Target, a DUF1858 domain-containing protein from Aquificota (possibly just one domain of it): MVKMRITEDIKVFHLLEEYPESEEVVRKYFAYFYQNRLVDIALKRLSIKGAFNVLDIPQEKREQFFRELYEKLNLEMPRNNNIE

Starting binder, a 125-residue nanobody: QVQLVESGGGSVQAGGSLRLSCAASGTDLYDYYIGWFRQAPGKEREGVAALRGATTITYYADSVKGRFTVSLDNAKNTVYLQMNSLKPEDTALYYCAATSDYIRYPLRPENYNYWGQGTQVTVSA

The site is mostly helical. It includes an acidic stretch of the target (E17, E18, E21, E23, E24, plus D40), the basic R27 and R37, and nonpolar or aromatic residues such as F13, L16, P20 and Y34. Numbering runs sequentially along each chain, with no antibody scheme, and all edits are to the binder. Every structure here, and every verdict on binding, comes from calculation rather than experiment.

The first variant is I57K in CDR2, where the isoleucine lies against the target's F13, L16 and E17. It is predicted to be very harmful, and no reliable bound model emerges. Despite the nearby glutamate, a charge probably fits poorly against the two hydrophobic residues.

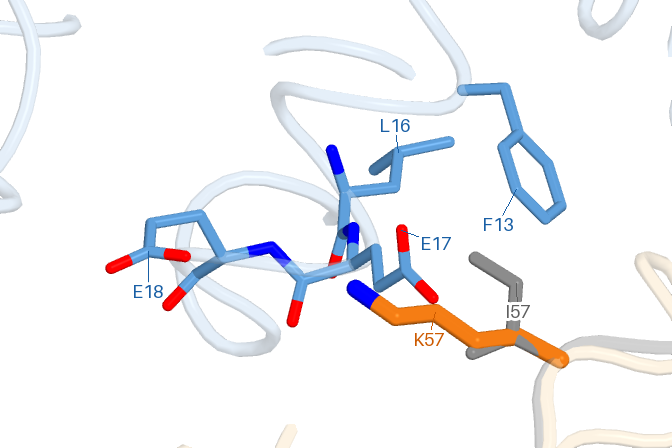
I57K laid onto the earlier design's pose near F13, L16, E17 and E18, with the old side chain gray, the new one orange and target residues blue. Throughout, dashed lines are the polar contacts of just the one model drawn; the discussion ignores those that don't recur across predictions.

T55F, also in CDR2, replaces a threonine that only grazes the target's F13, L16, E23, V39 and D40. The calculation strongly disfavors it. The complex cannot be placed with confidence, perhaps because a phenyl ring is too large for a spot with so many neighbors.

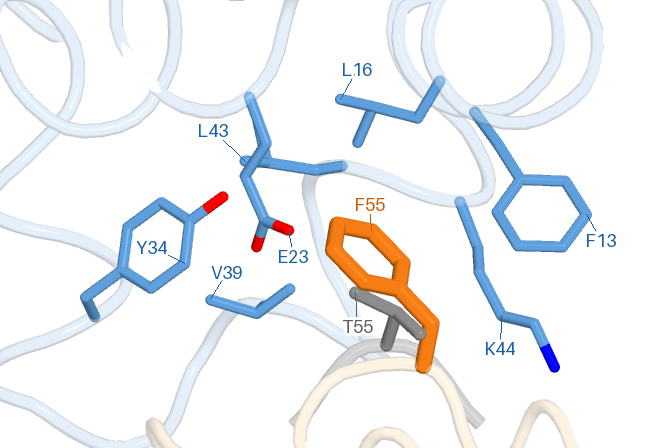
T55F among target residues including F13, L16, Y34 and V39.

A54K lengthens a CDR2 alanine that rests on the target's Y34. Predicted affinity is far lower, again without a trustworthy pose. Lysine may be too long here, and it could bring its charge close to the target's R27.

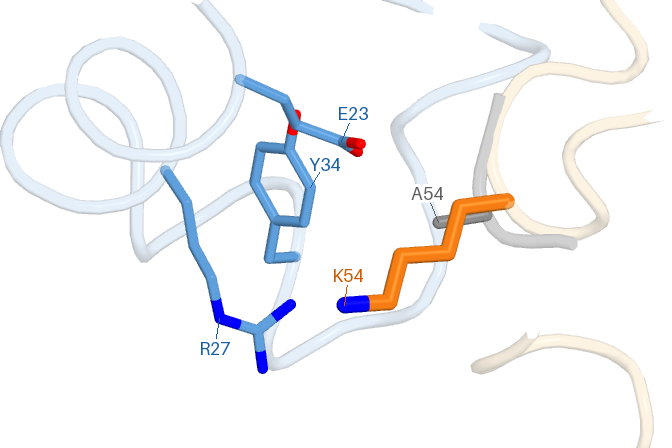
A54K with the target's E23, R27 and Y34.

T56R changes the CDR2 threonine that touches the target's D40. This is predicted to boost binding, and the variant becomes the incumbent. R56 still leans on D40, and the binder's T55 now settles against F13. No salt bridge appears, so the benefit may come from a larger side chain helping to seat the loop.

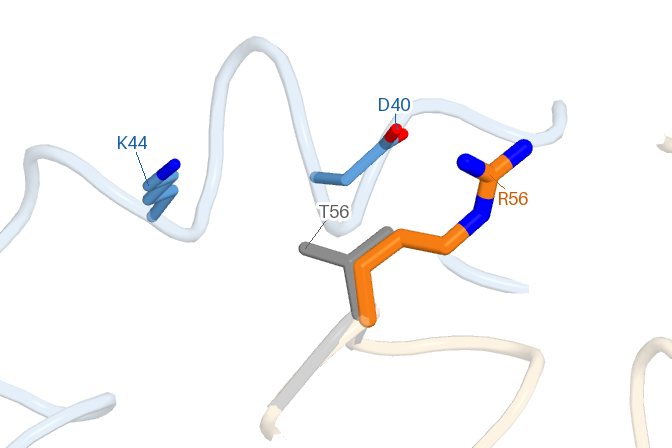
T56R with the target's D40 and K44.

E110S alters a CDR3 glutamate with no lasting target contact. It is predicted to be harmless but brings no gain, so E110 stays. The serine makes no steady contact either, as expected for a position away from the interface.

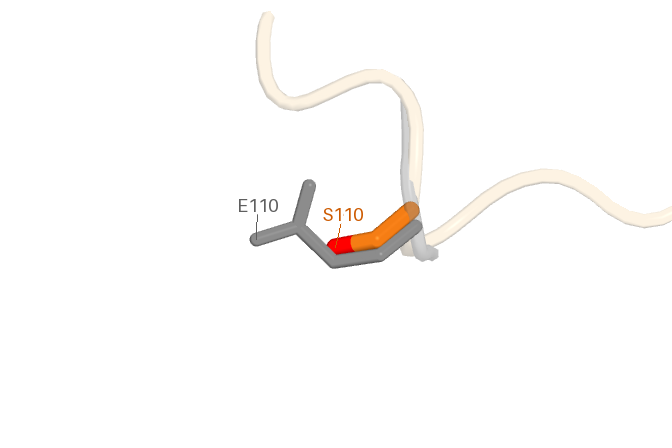
E110S, with no target residue close enough to draw.

The next variant combines D31Q in CDR1 with Y105M in CDR3. D31 forms a salt bridge with the target's R27, while Y105 has no regular partner on the target. The pair is far inferior by the score. Neither new residue holds a contact, and the binder also loses I103's backbone hydrogen bond to E21 and P106's contact with P20. The broken salt bridge is a plausible cause, but the two edits cannot be separated.

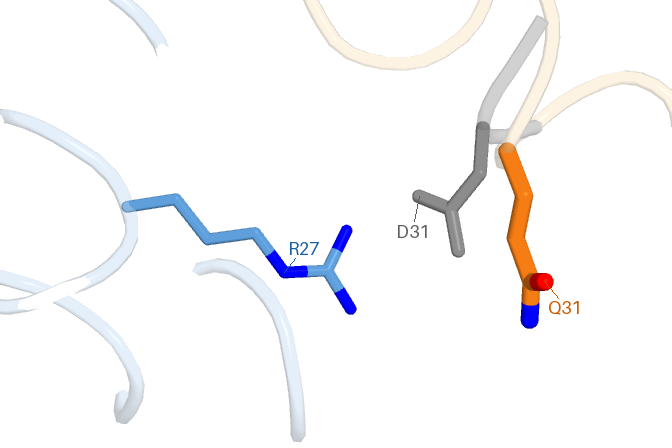
D31Q, one of the two edits, beside the target's R27.

Y105G removes that same CDR3 tyrosine's side chain, with no other edit. Predicted affinity is lower. Glycine is likewise out of steady contact, so the contacts don't explain the drop. The ring may help shape CDR3, which could also have mattered in the methionine variant.

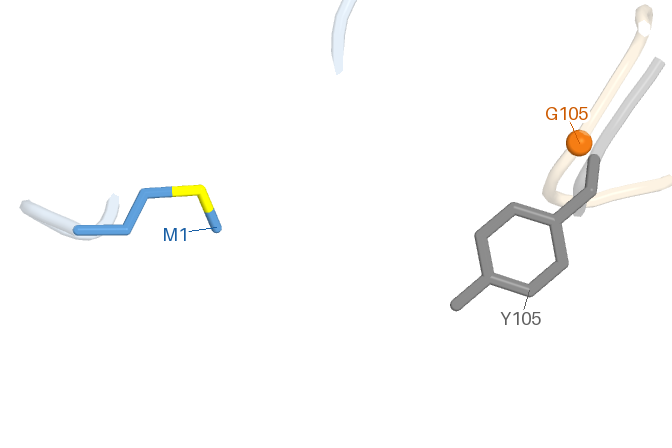
Y105G with the target's M1.

R104H replaces a CDR3 arginine that lies along the target's E21 and forms a salt bridge with it. The edit is disfavored by the calculation. Histidine still touches E21 and hydrogen-bonds to it, but the salt bridge goes, as does I103's backbone bond. A shorter, mostly neutral side chain seems a weaker partner for this glutamate.

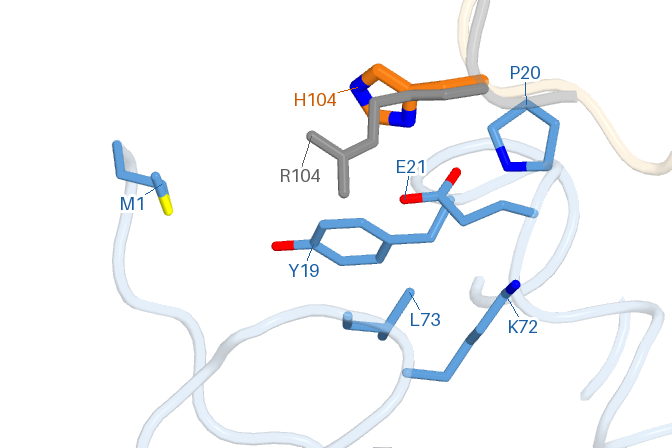
R104H with target residues including Y19, P20 and E21.

Y102F takes the hydroxyl off a CDR3 ring that sits against the target's E23 and E24. Predicted binding is about unchanged, and the incumbent stands. Phenylalanine keeps both contacts and adds R27, while the I103 backbone bond and the P106 contact with P20 drop out. The hydroxyl looks dispensable, and evidently those two contacts can lapse without a net penalty.

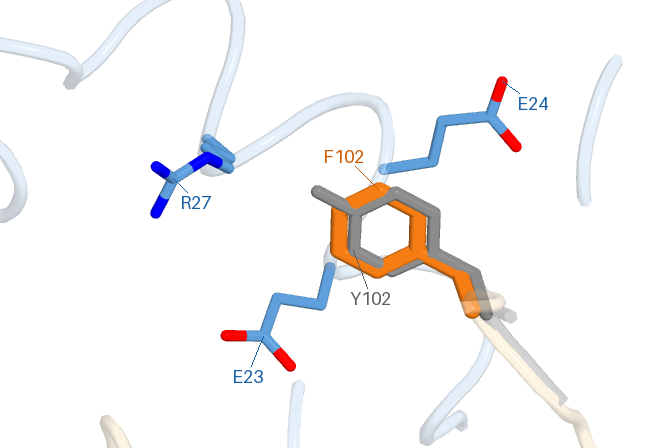
Y102F with the target's E23, E24 and R27.

R56Y swaps the arginine resting on the target's D40 for an aromatic residue. The score rates the two about level, so R56 is kept. Tyrosine covers D40 too, which suggests that arginine's advantage over threonine owes more to size than to charge.

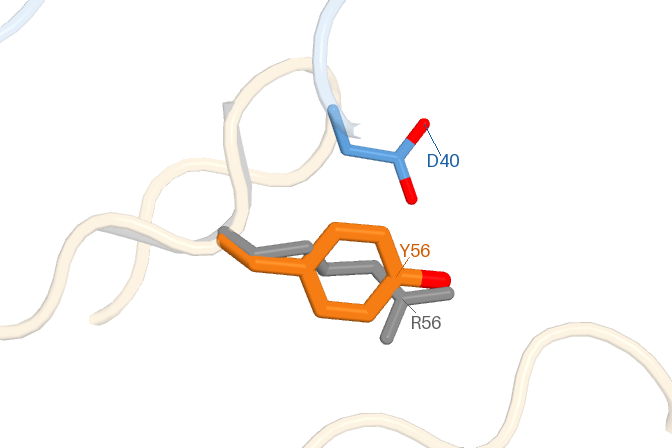
R56Y beside the target's D40.

P106I changes the CDR3 proline that meets the target's P20 in the starting model. It is predicted to be helpful and joins T56R in the incumbent. Isoleucine keeps that contact, although the binder's Y59 gives up its own with P20. A branched hydrocarbon may cover the target's ring better, or the loop may benefit from a freer backbone.

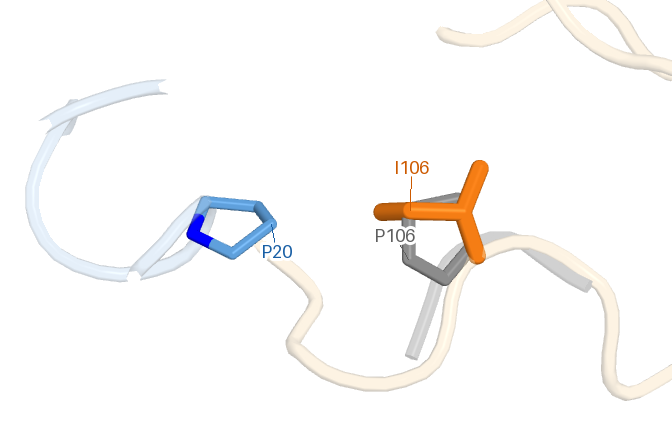
P106I next to the target's P20.

Y30N and T55V come together. In the incumbent, Y30 of CDR1 lies against the target's R37 and hydrogen-bonds to the backbone of Y34, while T55 touches F13. The combination is predicted to diminish binding sharply, and it yields no dependable pose. Asparagine gives up the ring and its reach, and valine gives up threonine's hydroxyl. Either loss, or both, could be responsible.

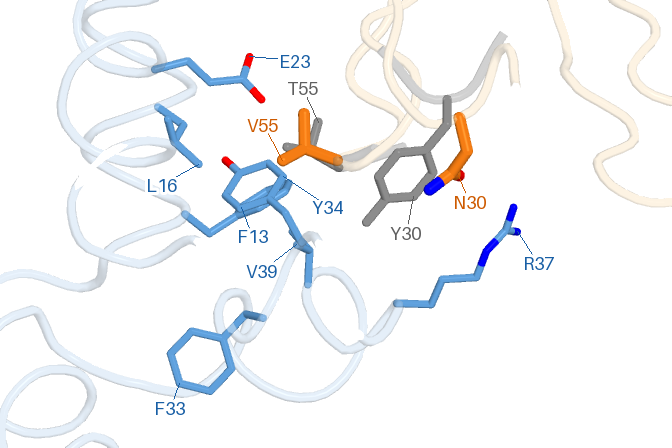
Y30N and T55V with target residues including F13, L16, Y34 and R37.

Y33R replaces a CDR1 tyrosine that just brushes the target's P20 and E23. It is inferior by the score. The arginine finds no steady partner, and its neighbors rearrange: the binder's R52 and R104 both meet P20, and R104 bonds to the E18 backbone, but R52 loses its salt bridge with E23 and Y30 its bond to Y34. A second positive charge may push R52 out of place.

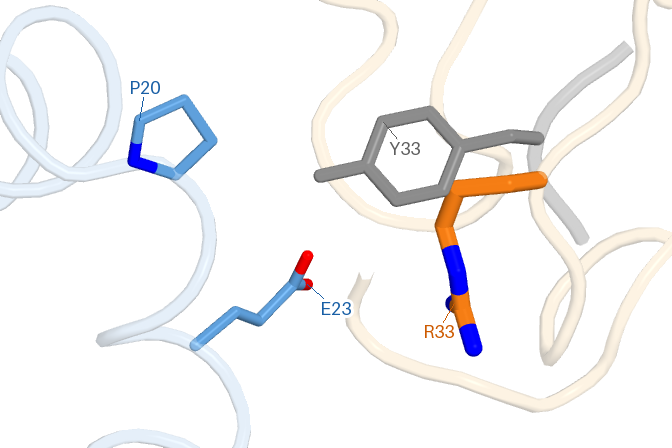
Y33R with the target's P20 and E23.

Another variant pairs Y33W with A54T, changing both the tyrosine at the edge of P20 and E23 and the alanine on Y34. The calculation favors it, and both edits enter the incumbent. W33 makes full contact with the target's P20, while T54 stays on Y34 and adds a hydrogen bond to E23. The binder's Y59 gains a bond to the E17 backbone, and Y30 loses its bond to Y34. A broad ring against proline and a compact hydrogen-bond donor both make chemical sense, but neither can be credited alone.

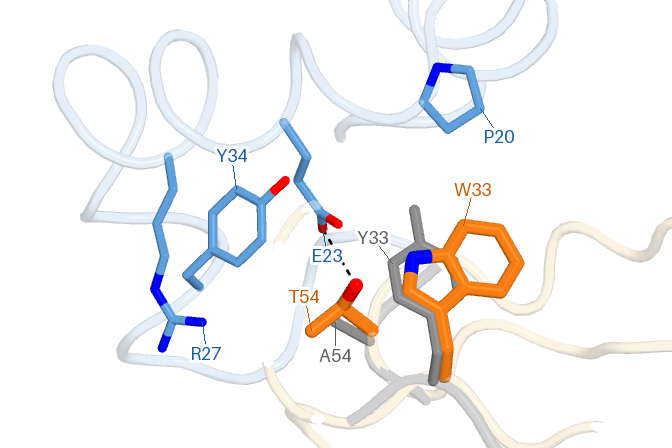
Y33W and A54T with the target's P20, E23, R27 and Y34.

T55R puts a long, charged residue where threonine touches the target's F13. Predicted affinity falls steeply, and the model gives no convincing placement. Although E23 and D40 are close, the space is probably too tight and too hydrophobic for arginine.

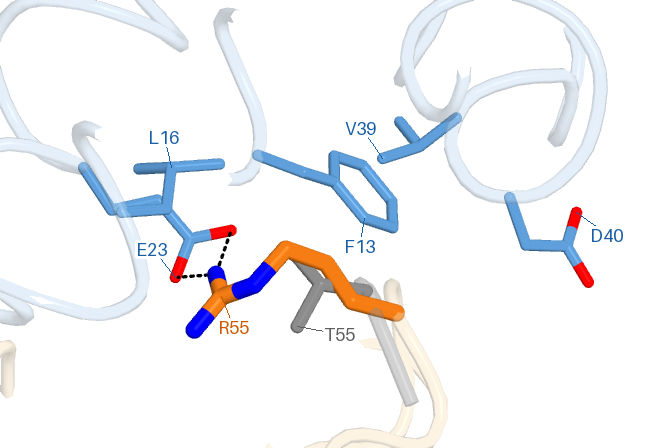
T55R among the target's F13, L16, E23, V39 and D40.

R52N removes a CDR2 arginine that forms a salt bridge with the target's E23 but also sits near the like-charged R27. This is strongly disfavored by the calculation. Asparagine manages a hydrogen bond to E23, and T54 loses its own. The charge pair appears to be worth much more than any relief from repulsion.

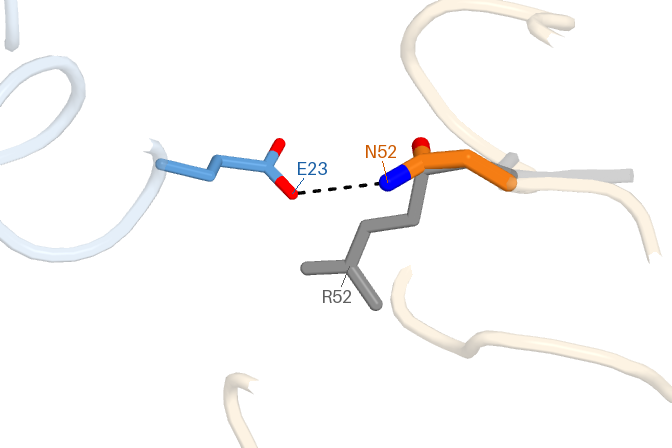
R52N beside the target's E23.

I57Q tries a neutral polar residue in place of the isoleucine on the target's F13, L16 and E17. It is predicted to be harmful, though less severely than lysine was on the starting design. Glutamine keeps F13 and E17 and bonds to the F13 backbone, but no longer touches L16. Both results suggest that hydrophobic contact is what counts here.

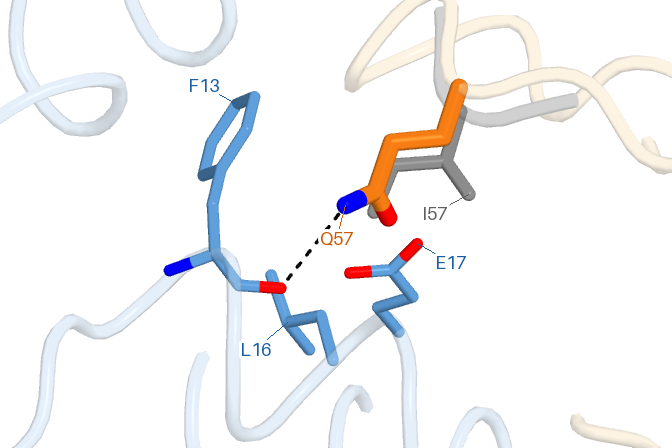
I57Q with the target's F13, L16 and E17.

T55I exchanges the threonine on the target's F13 for a somewhat larger, nonpolar residue. The edit is predicted to diminish binding. Isoleucine reaches F13, L16, V39, L43 and K44, yet the binder's R56 comes off D40. More contacts are not automatically better: the added bulk may shift the loop, and threonine's hydroxyl may be missed.

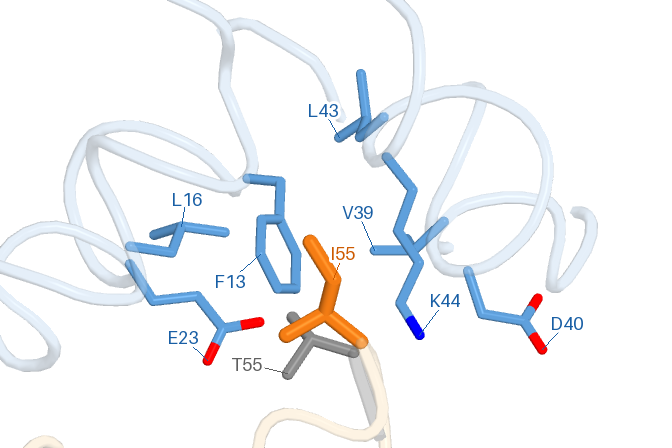
T55I among target residues including F13, L16, V39, D40, L43 and K44.

The best design overall carries Y33W, A54T, T56R and P106I. Its interface is confidently modelled, and its predicted affinity is far higher than that of the start.

Final sequence: QVQLVESGGGSVQAGGSLRLSCAASGTDLYDYWIGWFRQAPGKEREGVAALRGTTRITYYADSVKGRFTVSLDNAKNTVYLQMNSLKPEDTALYYCAATSDYIRYILRPENYNYWGQGTQVTVSA

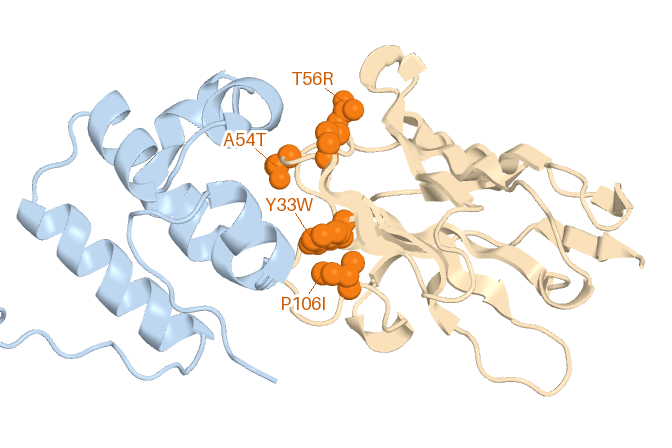
The final complex, with the target pale blue, the binder pale orange and the side chains that differ from the start as orange spheres.

For this target, the predictions favor arginines at binder positions 52 and 104, paired with the target's E23 and E21. They favor hydrophobic cover as well: I57 on F13 and L16, and I106 on P20. W33 on P20 and a small hydrogen-bonding T54 by E23 and Y34 are supported as a pair. Position 56 prefers a large side chain over D40, either arginine or tyrosine, and position 102 accepts tyrosine or phenylalanine. In CDR1, D28 and Y30 meet the target's R37 and D31 meets R27. These look worth keeping, though none was tested alone.

The calculations argue against treating the acidic site as an invitation to add positive charge anywhere, since it is disfavored at 33, 54, 55 and 57. They also argue against enlarging T55, making 57 polar, or stripping Y105 just because it has no steady contact with the target.